Designing a minibinder against a bacterial DUF493 protein

The target is a bacterial DUF493 domain-containing protein, and the sequence used here may be just one domain of it. The binding site spans its helices, several strands and the loop at its C-terminus, and mixes hydrophobic side chains with charged ones.

Target sequence: MSDDLLLRLKEKLDEHHSFPCPYTFKFIVPLAKFAEMVELLKGFKFTTRESRTGKYISFTAELHMESSERVISIYRAAASIEGLIAL

The starting minibinder is helical and has 93 residues: SVSDKIGSAEGGLFFLFAGMAKRSSKEAKEVRREYRKLIRRPTRRNARRVLRAMRRYAKKEGILDFFEDVEKELPEGERALLILGEMIKEHQQ

In silico complex, binder last:
């Protein structure tokens, strides 16, 4: 993933949001990665829901984001979790 | 409100598609194929095709119920996909 493409994503986030603003994250992780996801969101409020099969857990968190850079940093940290699906 | 979250999904979807390269299922390949078509022609019709492929993928993976949670934000999904398609097409030029 190129730095240029991430810069373009940052620009689109800035274009469509007025930071600082609330930003909603939804992450889906394998059950085995629950603790890893909890640690990533440590200190923030979130809700979880187990998939019907029990194989996945979704995390939904509305965070106050100071900038689009902070939004991208959270997505990049989450992307390191094996099997994570961002929505 | 939904309008205040315009474009909030484009970040998640961007990283979802970046991760799809690691997935080998038939459904994952279909999502990637429809996404490439969207990038080539960023249209509402092509965005809907990506969403349909994503739902089949979600059903196969056993996470379709999480998509139902986002059903009320479906117009946001189409809009986010158009934004991404246009962005990536412009980047490639």
């Amino acid at each position: 993933m190129s730095d240029d493409l991430l810069l373009r994503l940052k620009e689109k986030l800035d274009e469509h949001h007025s930071f600082p603003c609330p930003y909603t994250f939804k992450f889906i992780v394998p059950l085995a990665k629950f603790a890893e996801m909890v640690e990533l969101l440590k200190g923030f409020k979130f809700t979880t829901r187990e998939s019907r099969t029990g194989k996945y857990i979704s995390f939904t968190a509305e965070l106050h984001m100071e900038s689009s850079e902070r939004v991208i940093s959270i997505y990049r940290a989450a992307a390191s979790i094996e099997g994570l699906i961002a929505l | 409100s939904v309008s205040d979250k315009i474009g909030s999904a484009e970040g998640g979807l961007f990283f979802l598609f970046a991760g799809m390269a690691k997935r080998s299922s038939k459904e994952a390949k279909e999502v990637r194929r429809e996404y490439r078509k969207l990038i080539r022609r960023p249209t509402r019709r092509n965005a809907r095709r990506v969403l349909r492929a994503m739902r089949r993928y979600a059903k196969k993976e056993g996470i379709l119920d999480f998509f139902e949670d986002v059903e009320k934000e479906l117009p946001e999904g189409e809009r986010a996909l158009l934004i991404l398609g246009e962005m990536i097409k412009e980047h490639q030029q």

At the outset, binder helices 1 and 5 meet the target's N-terminal helix around Leu5, Leu9 and Lys12. Helix 1 also reaches target Tyr75 and Ile85, while helix 4 lies against the strands that carry target Ile28, Arg49 and Tyr56. All the structures and changes in binding described here are computed, and none is measured.

Mutations are always in the binder. Each trial is compared with the parent sequence, meaning the best design so far, and its mutations are carried forward only if it improves on that parent.

Binder Asp69, in helix 4, forms a salt bridge with target Arg49. What does Asp69Tyr do?

Prediction: Computed binding goes down sharply, and the variant cannot be placed on the target with confidence. Tyrosine removes a negative charge and brings a bulky ring to a basic patch, and either change may contribute.

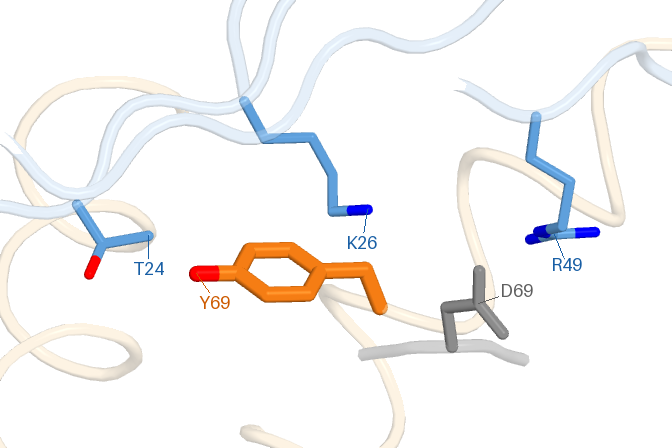
Asp69Tyr, laid onto the parent's pose near target Thr24, Lys26 and Arg49, with the old side chain gray, the new one orange and target residues blue. Throughout, dashed lines are the polar contacts of just the one model drawn; the discussion ignores those that don't recur across predictions.

In helix 1, binder Phe14 rests against target Met1, Leu5, Leu6 and Leu9. How does Phe14Tyr, which adds only a hydroxyl, compare?

Prediction: Predicted affinity is lower. The ring keeps its other partners but loses target Leu6, and new contacts from binder Ser8 and Ile88 do not make up the difference. A polar hydroxyl probably sits poorly among such greasy side chains.

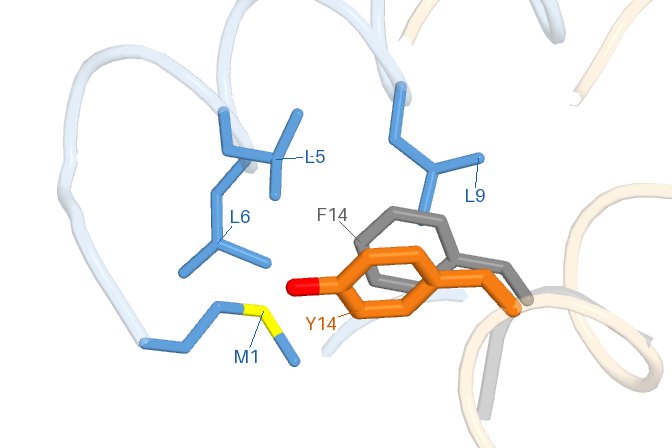
Phe14Tyr with target Met1, Leu5, Leu6 and Leu9.

Binder His91, in helix 5, lies against target Asp4 and Leu5. What follows from placing a positive charge there with His91Lys?

Prediction: The mutation is expected to hurt badly, and no reliable bound arrangement emerges. Lysine could in principle pair with the aspartate, but the compact, flat ring of histidine may matter more here than charge.

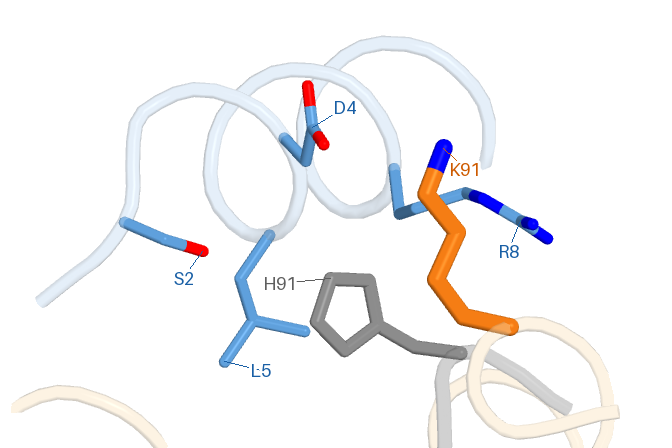
His91Lys, laid onto the parent's pose near target Asp4, Leu5 and Arg8.

Binder Ser8, in helix 1, makes a backbone hydrogen bond to target Tyr23. Which way does Ser8Val move things?

Prediction: Computed binding goes down. Valine leans on Tyr23, but the hydrogen bond is gone. Since that bond comes from the backbone, the branched side chain may break it indirectly, by shifting the helix.

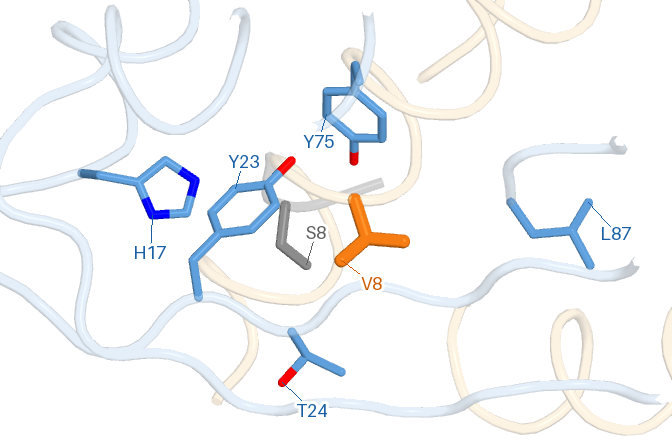
Ser8Val with target His17, Tyr23, Thr24 and Tyr75.

The ring of binder Phe15, also in helix 1, touches target Met1, Tyr75 and Arg76. What happens with Phe15Ile?

Prediction: The variant has lower predicted affinity. Isoleucine keeps target Met1 and Tyr75 and trades Arg76 for Ala86, while binder Glu10 loses its contact with target Leu13. A broad aromatic face seems to span this surface better than a short, branched hydrophobe.

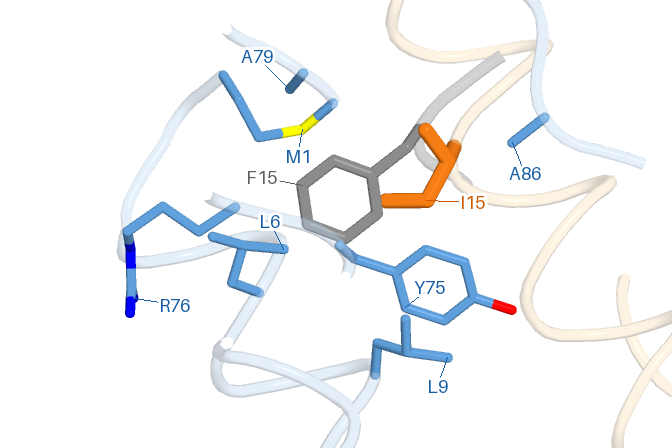
Phe15Ile with target Met1, Tyr75, Arg76 and Ala86.

Binder Glu90, in helix 5, has no lasting contact with the target. Does reversing its charge with Glu90Arg matter?

Prediction: Predicted affinity is far lower, and the bound position becomes uncertain. Direct contacts do not explain this. Target Arg8 is nearby, so repulsion between like charges is one possibility.

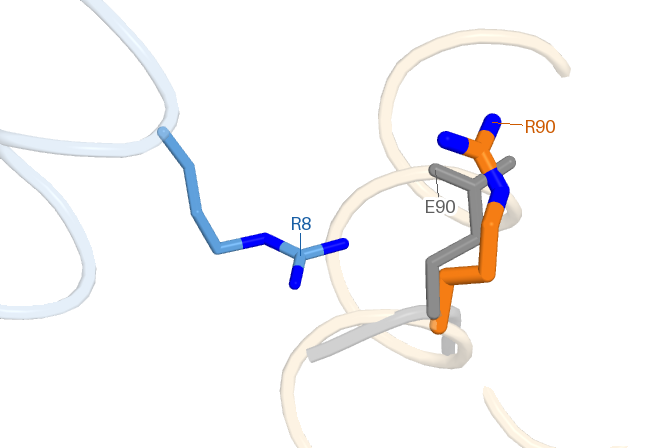
Glu90Arg with target Arg8.

Binder Ile6 grazes target His16 and His17, binder Ile63 sits against target Ile28 and Tyr56, and binder Asp69 pairs with target Arg49. How does Ile6Leu + Ile63Thr + Asp69Pro fare?

Prediction: Together they are expected to hurt. Thr63 keeps the same neighbours, but neither Leu6 nor Pro69 of the binder holds a steady contact. Hydrogen bonds from binder Arg23 to target Gly83 and from binder Glu61 to target Tyr56 also disappear. The loss cannot be assigned to any one mutation.

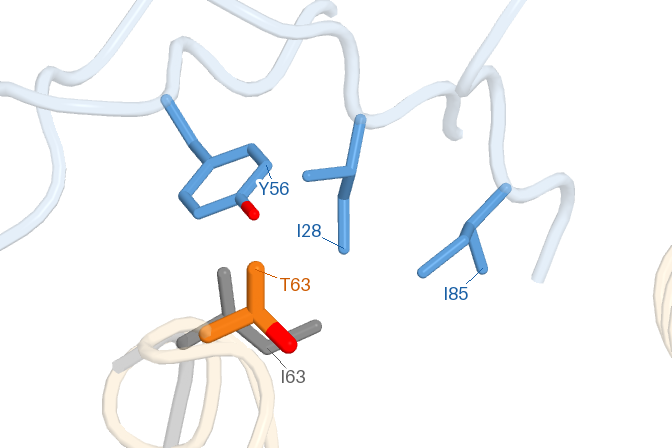
Ile63Thr, from the combined mutant, with target Ile28, Tyr56 and Ile85.

And what of Ile63Thr alone, changing only the helix 4 residue that covers target Ile28 and Tyr56?

Prediction: Computed binding goes down steeply, with no trustworthy model of the complex. A smaller, polar side chain plausibly covers this hydrophobic patch less well. Why the same mutation costs less in the previous combination is unclear, but the predicted effects evidently do not simply add.

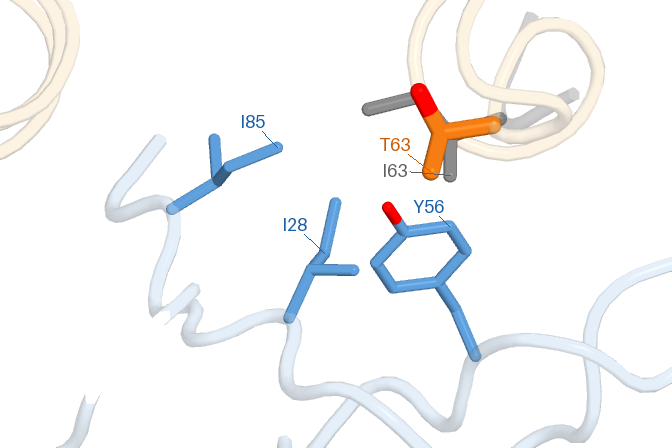
Ile63Thr alone, with target Ile28, Tyr56 and Ile85.

Binder Gly11 lightly brushes target Leu9, Tyr23 and Tyr75, the backbone of binder Gly12 hydrogen-bonds to that same Tyr75, and binder Phe67 meets target Leu87. What comes of enlarging all three with Gly11Leu + Gly12Trp + Phe67Trp?

Prediction: Predicted affinity is much lower, and the binder finds no convincing placement. The glycines may let helix 1 approach the target closely, leaving little room for bulk, although the tryptophan at position 67 could also be responsible.

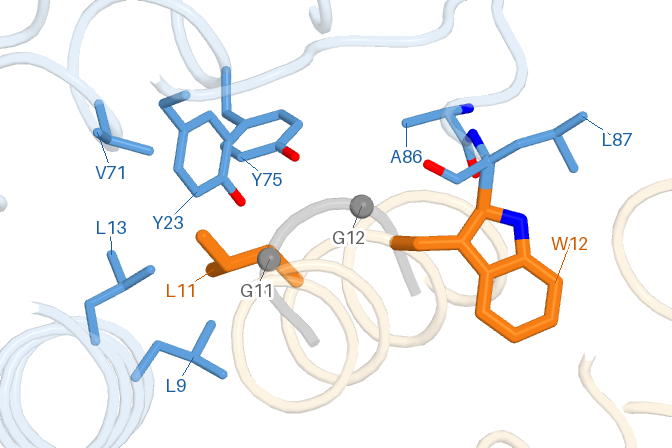
Gly11Leu + Gly12Trp with target Leu9, Leu13, Tyr23 and Tyr75.

Binder Asp65, in helix 4, hydrogen-bonds through its backbone to target Arg49 and also bonds to the backbone of target Arg52. What does one extra methylene do in Asp65Glu?

Prediction: Computed binding goes up, and this variant becomes the parent sequence. Glu65 keeps the bond to Arg52 and now lies along target Arg49 and Ser51, though the backbone bond to Arg49 is lost. The longer reach may improve the fit in this particular sequence while preserving the negative charge.

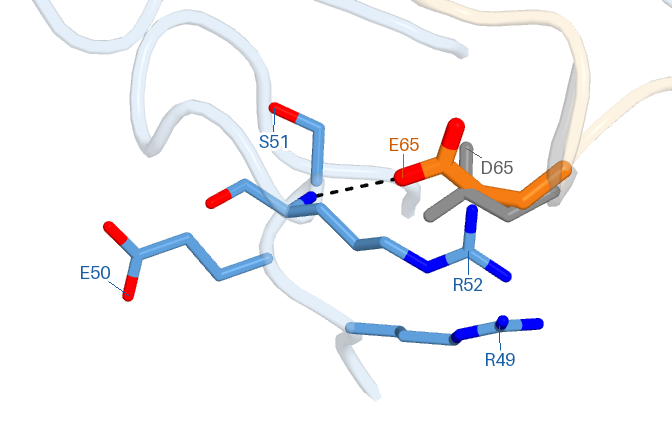
Asp65Glu with target Arg49, Glu50, Ser51 and Arg52.

In this parent, binder Gly7 in helix 1 makes a backbone hydrogen bond to target His17. What is the effect of Gly7Leu?

Prediction: It is expected to hurt a great deal. Leucine reaches target Leu13 and His17, but the hydrogen bond goes, and binder Phe14, Phe15 and Leu16 lose touch with target Leu6, Arg76 and Ala86, respectively. The added bulk probably nudges helix 1 out of position.

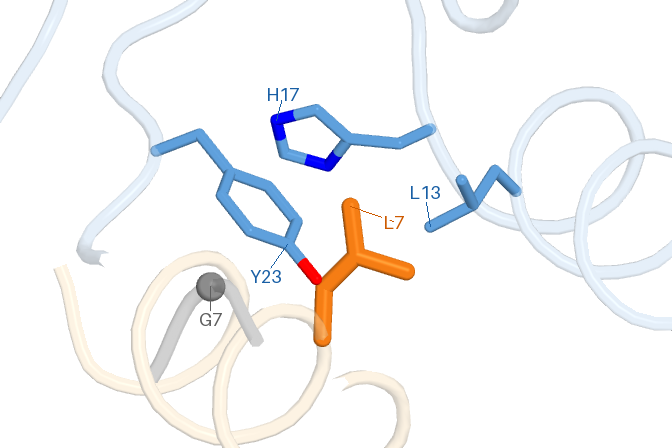
Gly7Leu with target Leu13, His17 and Tyr23.

Binder Phe67, in helix 4, presses against Leu87, the target's last residue. How is Phe67Tyr received?

Prediction: Predicted affinity is lower. Tyrosine only skims Leu87, and an unfavourable pairing of acidic side chains appears elsewhere. The hydroxyl's need for water or a bonding partner may draw the ring away from the leucine.

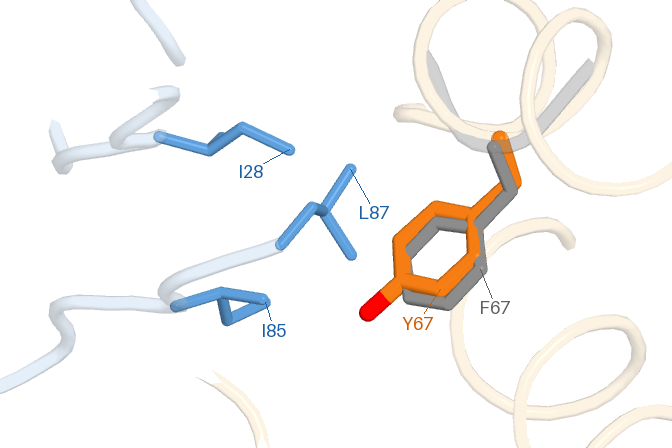
Phe67Tyr with target Ile28, Ile85 and Leu87.

Binder Leu16, in helix 1, contacts Ile85 and Ala86 in the target's C-terminal loop. Does swapping it for its isomer, Leu16Ile, make a difference?

Prediction: Computed binding goes down by a wide margin. Isoleucine retains only Ile85, while binder Phe14 loses target Leu6 and binder Met87 loses target Lys12, despite some gains elsewhere. Branching right next to the backbone suits a helix less well and may alter how this one sits.

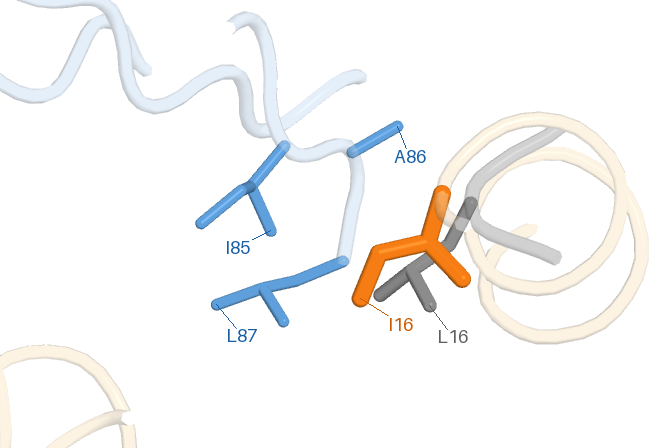
Leu16Ile with target Ile85, Ala86 and Leu87.

Binder Glu10, in helix 1, makes only glancing contact with target Leu9, Lys12, Leu13 and His16. What happens when Glu10Leu removes its charge?

Prediction: Predicted affinity is much higher, and the mutation joins Asp65Glu in the parent sequence. Leu10 settles against target Lys12. Binder Ser3 and Ile6 now engage target His16, with Ser3 hydrogen-bonding to its backbone, while binder Ile83 lets go of it. The target's leucines and the hydrocarbon stem of its lysine likely offer a surface better suited to leucine than to a carboxylate.

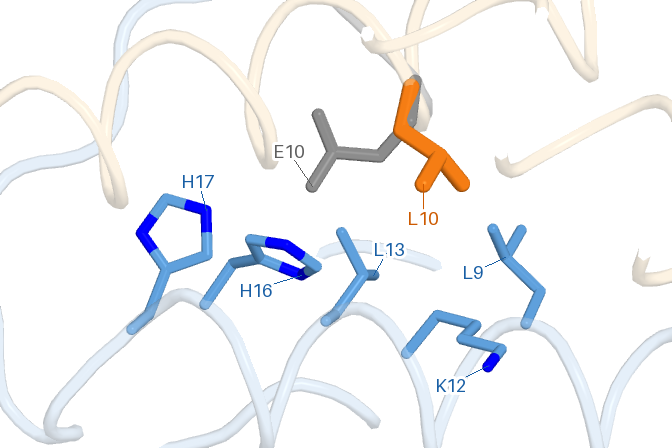
Glu10Leu with target Leu9, Lys12, Leu13 and His16.

Binder Gly7 now just brushes target Leu13, His16, His17 and Tyr23. Binder Phe15 lies against target Met1, Leu9, Tyr75 and Arg76, and binder Leu16 against target Ile85. Where does Gly7Glu + Phe15Glu + Leu16Val lead?

Prediction: The combination is expected to hurt severely, and it yields no dependable complex. It adds bulk at position 7, replaces a ring with a charge at 15 and puts a branch beside the backbone at 16. Each echoes an earlier loss, but their shares cannot be separated.

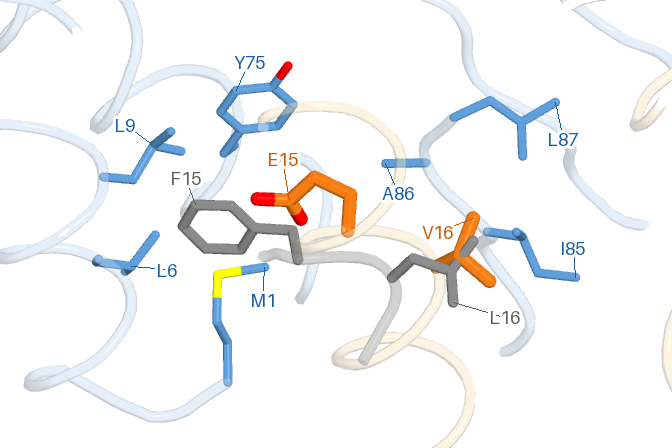
Phe15Glu + Leu16Val with target Met1, Leu9, Tyr75 and Ile85.

Binder Asp4 shares a backbone-to-backbone hydrogen bond with target His16, binder Leu16 touches target Ile85, and binder Gly77, in helix 5, has no regular partner on the target. What about Asp4Glu + Leu16Phe + Gly77Tyr?

Prediction: Computed binding goes up, and all three enter the parent sequence. Glu4 rests on target His17, Phe16 stays on target Ile85, and Tyr77 faintly touches target Leu87. In helix 4, binder Glu68 takes over the salt bridge to target Arg49, and binder Asp69 pairs with target Lys26 instead. This wider charge pairing may contribute, but no single mutation can be credited.

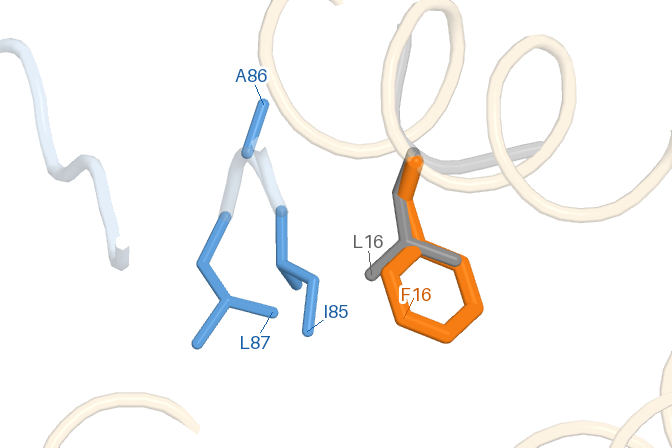
Leu16Phe with target Ile85, Ala86 and Leu87.

Binder Glu65 now touches target Ser51 and hydrogen-bonds with target Arg49 and Arg52. What does a return to aspartate, Glu65Asp, do in this setting?

Prediction: Predicted affinity is essentially unchanged, so the parent sequence keeps Glu65. Aspartate preserves the hydrogen bonds but loses Ser51, and target Arg49 switches from binder Glu68 back to Asp69. The earlier advantage of glutamate apparently depends on the rest of the sequence.

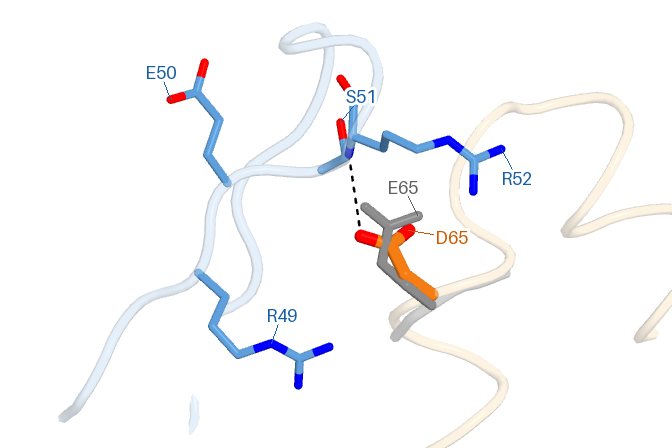
Glu65Asp with target Arg49, Glu50, Ser51 and Arg52.

The best design of the series carries Asp4Glu + Glu10Leu + Leu16Phe + Asp65Glu + Gly77Tyr. Its predicted affinity is far higher than that of the starting design, and its interface is modelled with confidence.

Final sequence: SVSEKIGSALGGLFFFFAGMAKRSSKEAKEVRREYRKLIRRPTRRNARRVLRAMRRYAKKEGILEFFEDVEKELPEYERALLILGEMIKEHQQ

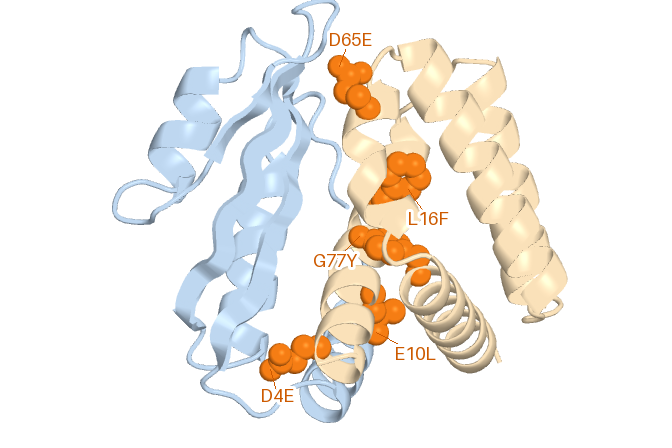
The whole final complex, with the target pale blue, the binder pale orange and the side chains that differ from the start as orange spheres.

So what does this target want from a binder? Along helix 1, the predictions favor a closely fitted hydrophobic face: leucine at position 10 against target Leu9 and Lys12, phenylalanine at 14 among the target's N-terminal leucines, phenylalanine at 15 on target Tyr75 and Arg76, and leucine or phenylalanine at 16 on target Ile85. They favor small residues alongside these, with glycine at 7, serine at 8 and probably the glycines at 11 and 12, which are changed only in combination.

Along helix 4, they favor isoleucine at 63 and phenylalanine at 67, facing target Ile28, Tyr56 and Leu87. Binder Phe66 also lies broadly across the strands, though no trial varies it. Acidic residues at 65, 68 and 69 complement target Lys26, Arg49 and Arg52, and either acid serves at 65 in the final design. In helix 5, glutamate at 90 and histidine at 91 are preferred to the basic replacements tried.

The predictions argue against hydroxyls at binder positions 14, 63 and 67, bulk at 7, tyrosine at 69, and side chains that branch beside the backbone at 8, 15 and 16. On this surface they favor the shape of a side chain as well as its hydrophobicity, to the point of telling leucine from isoleucine.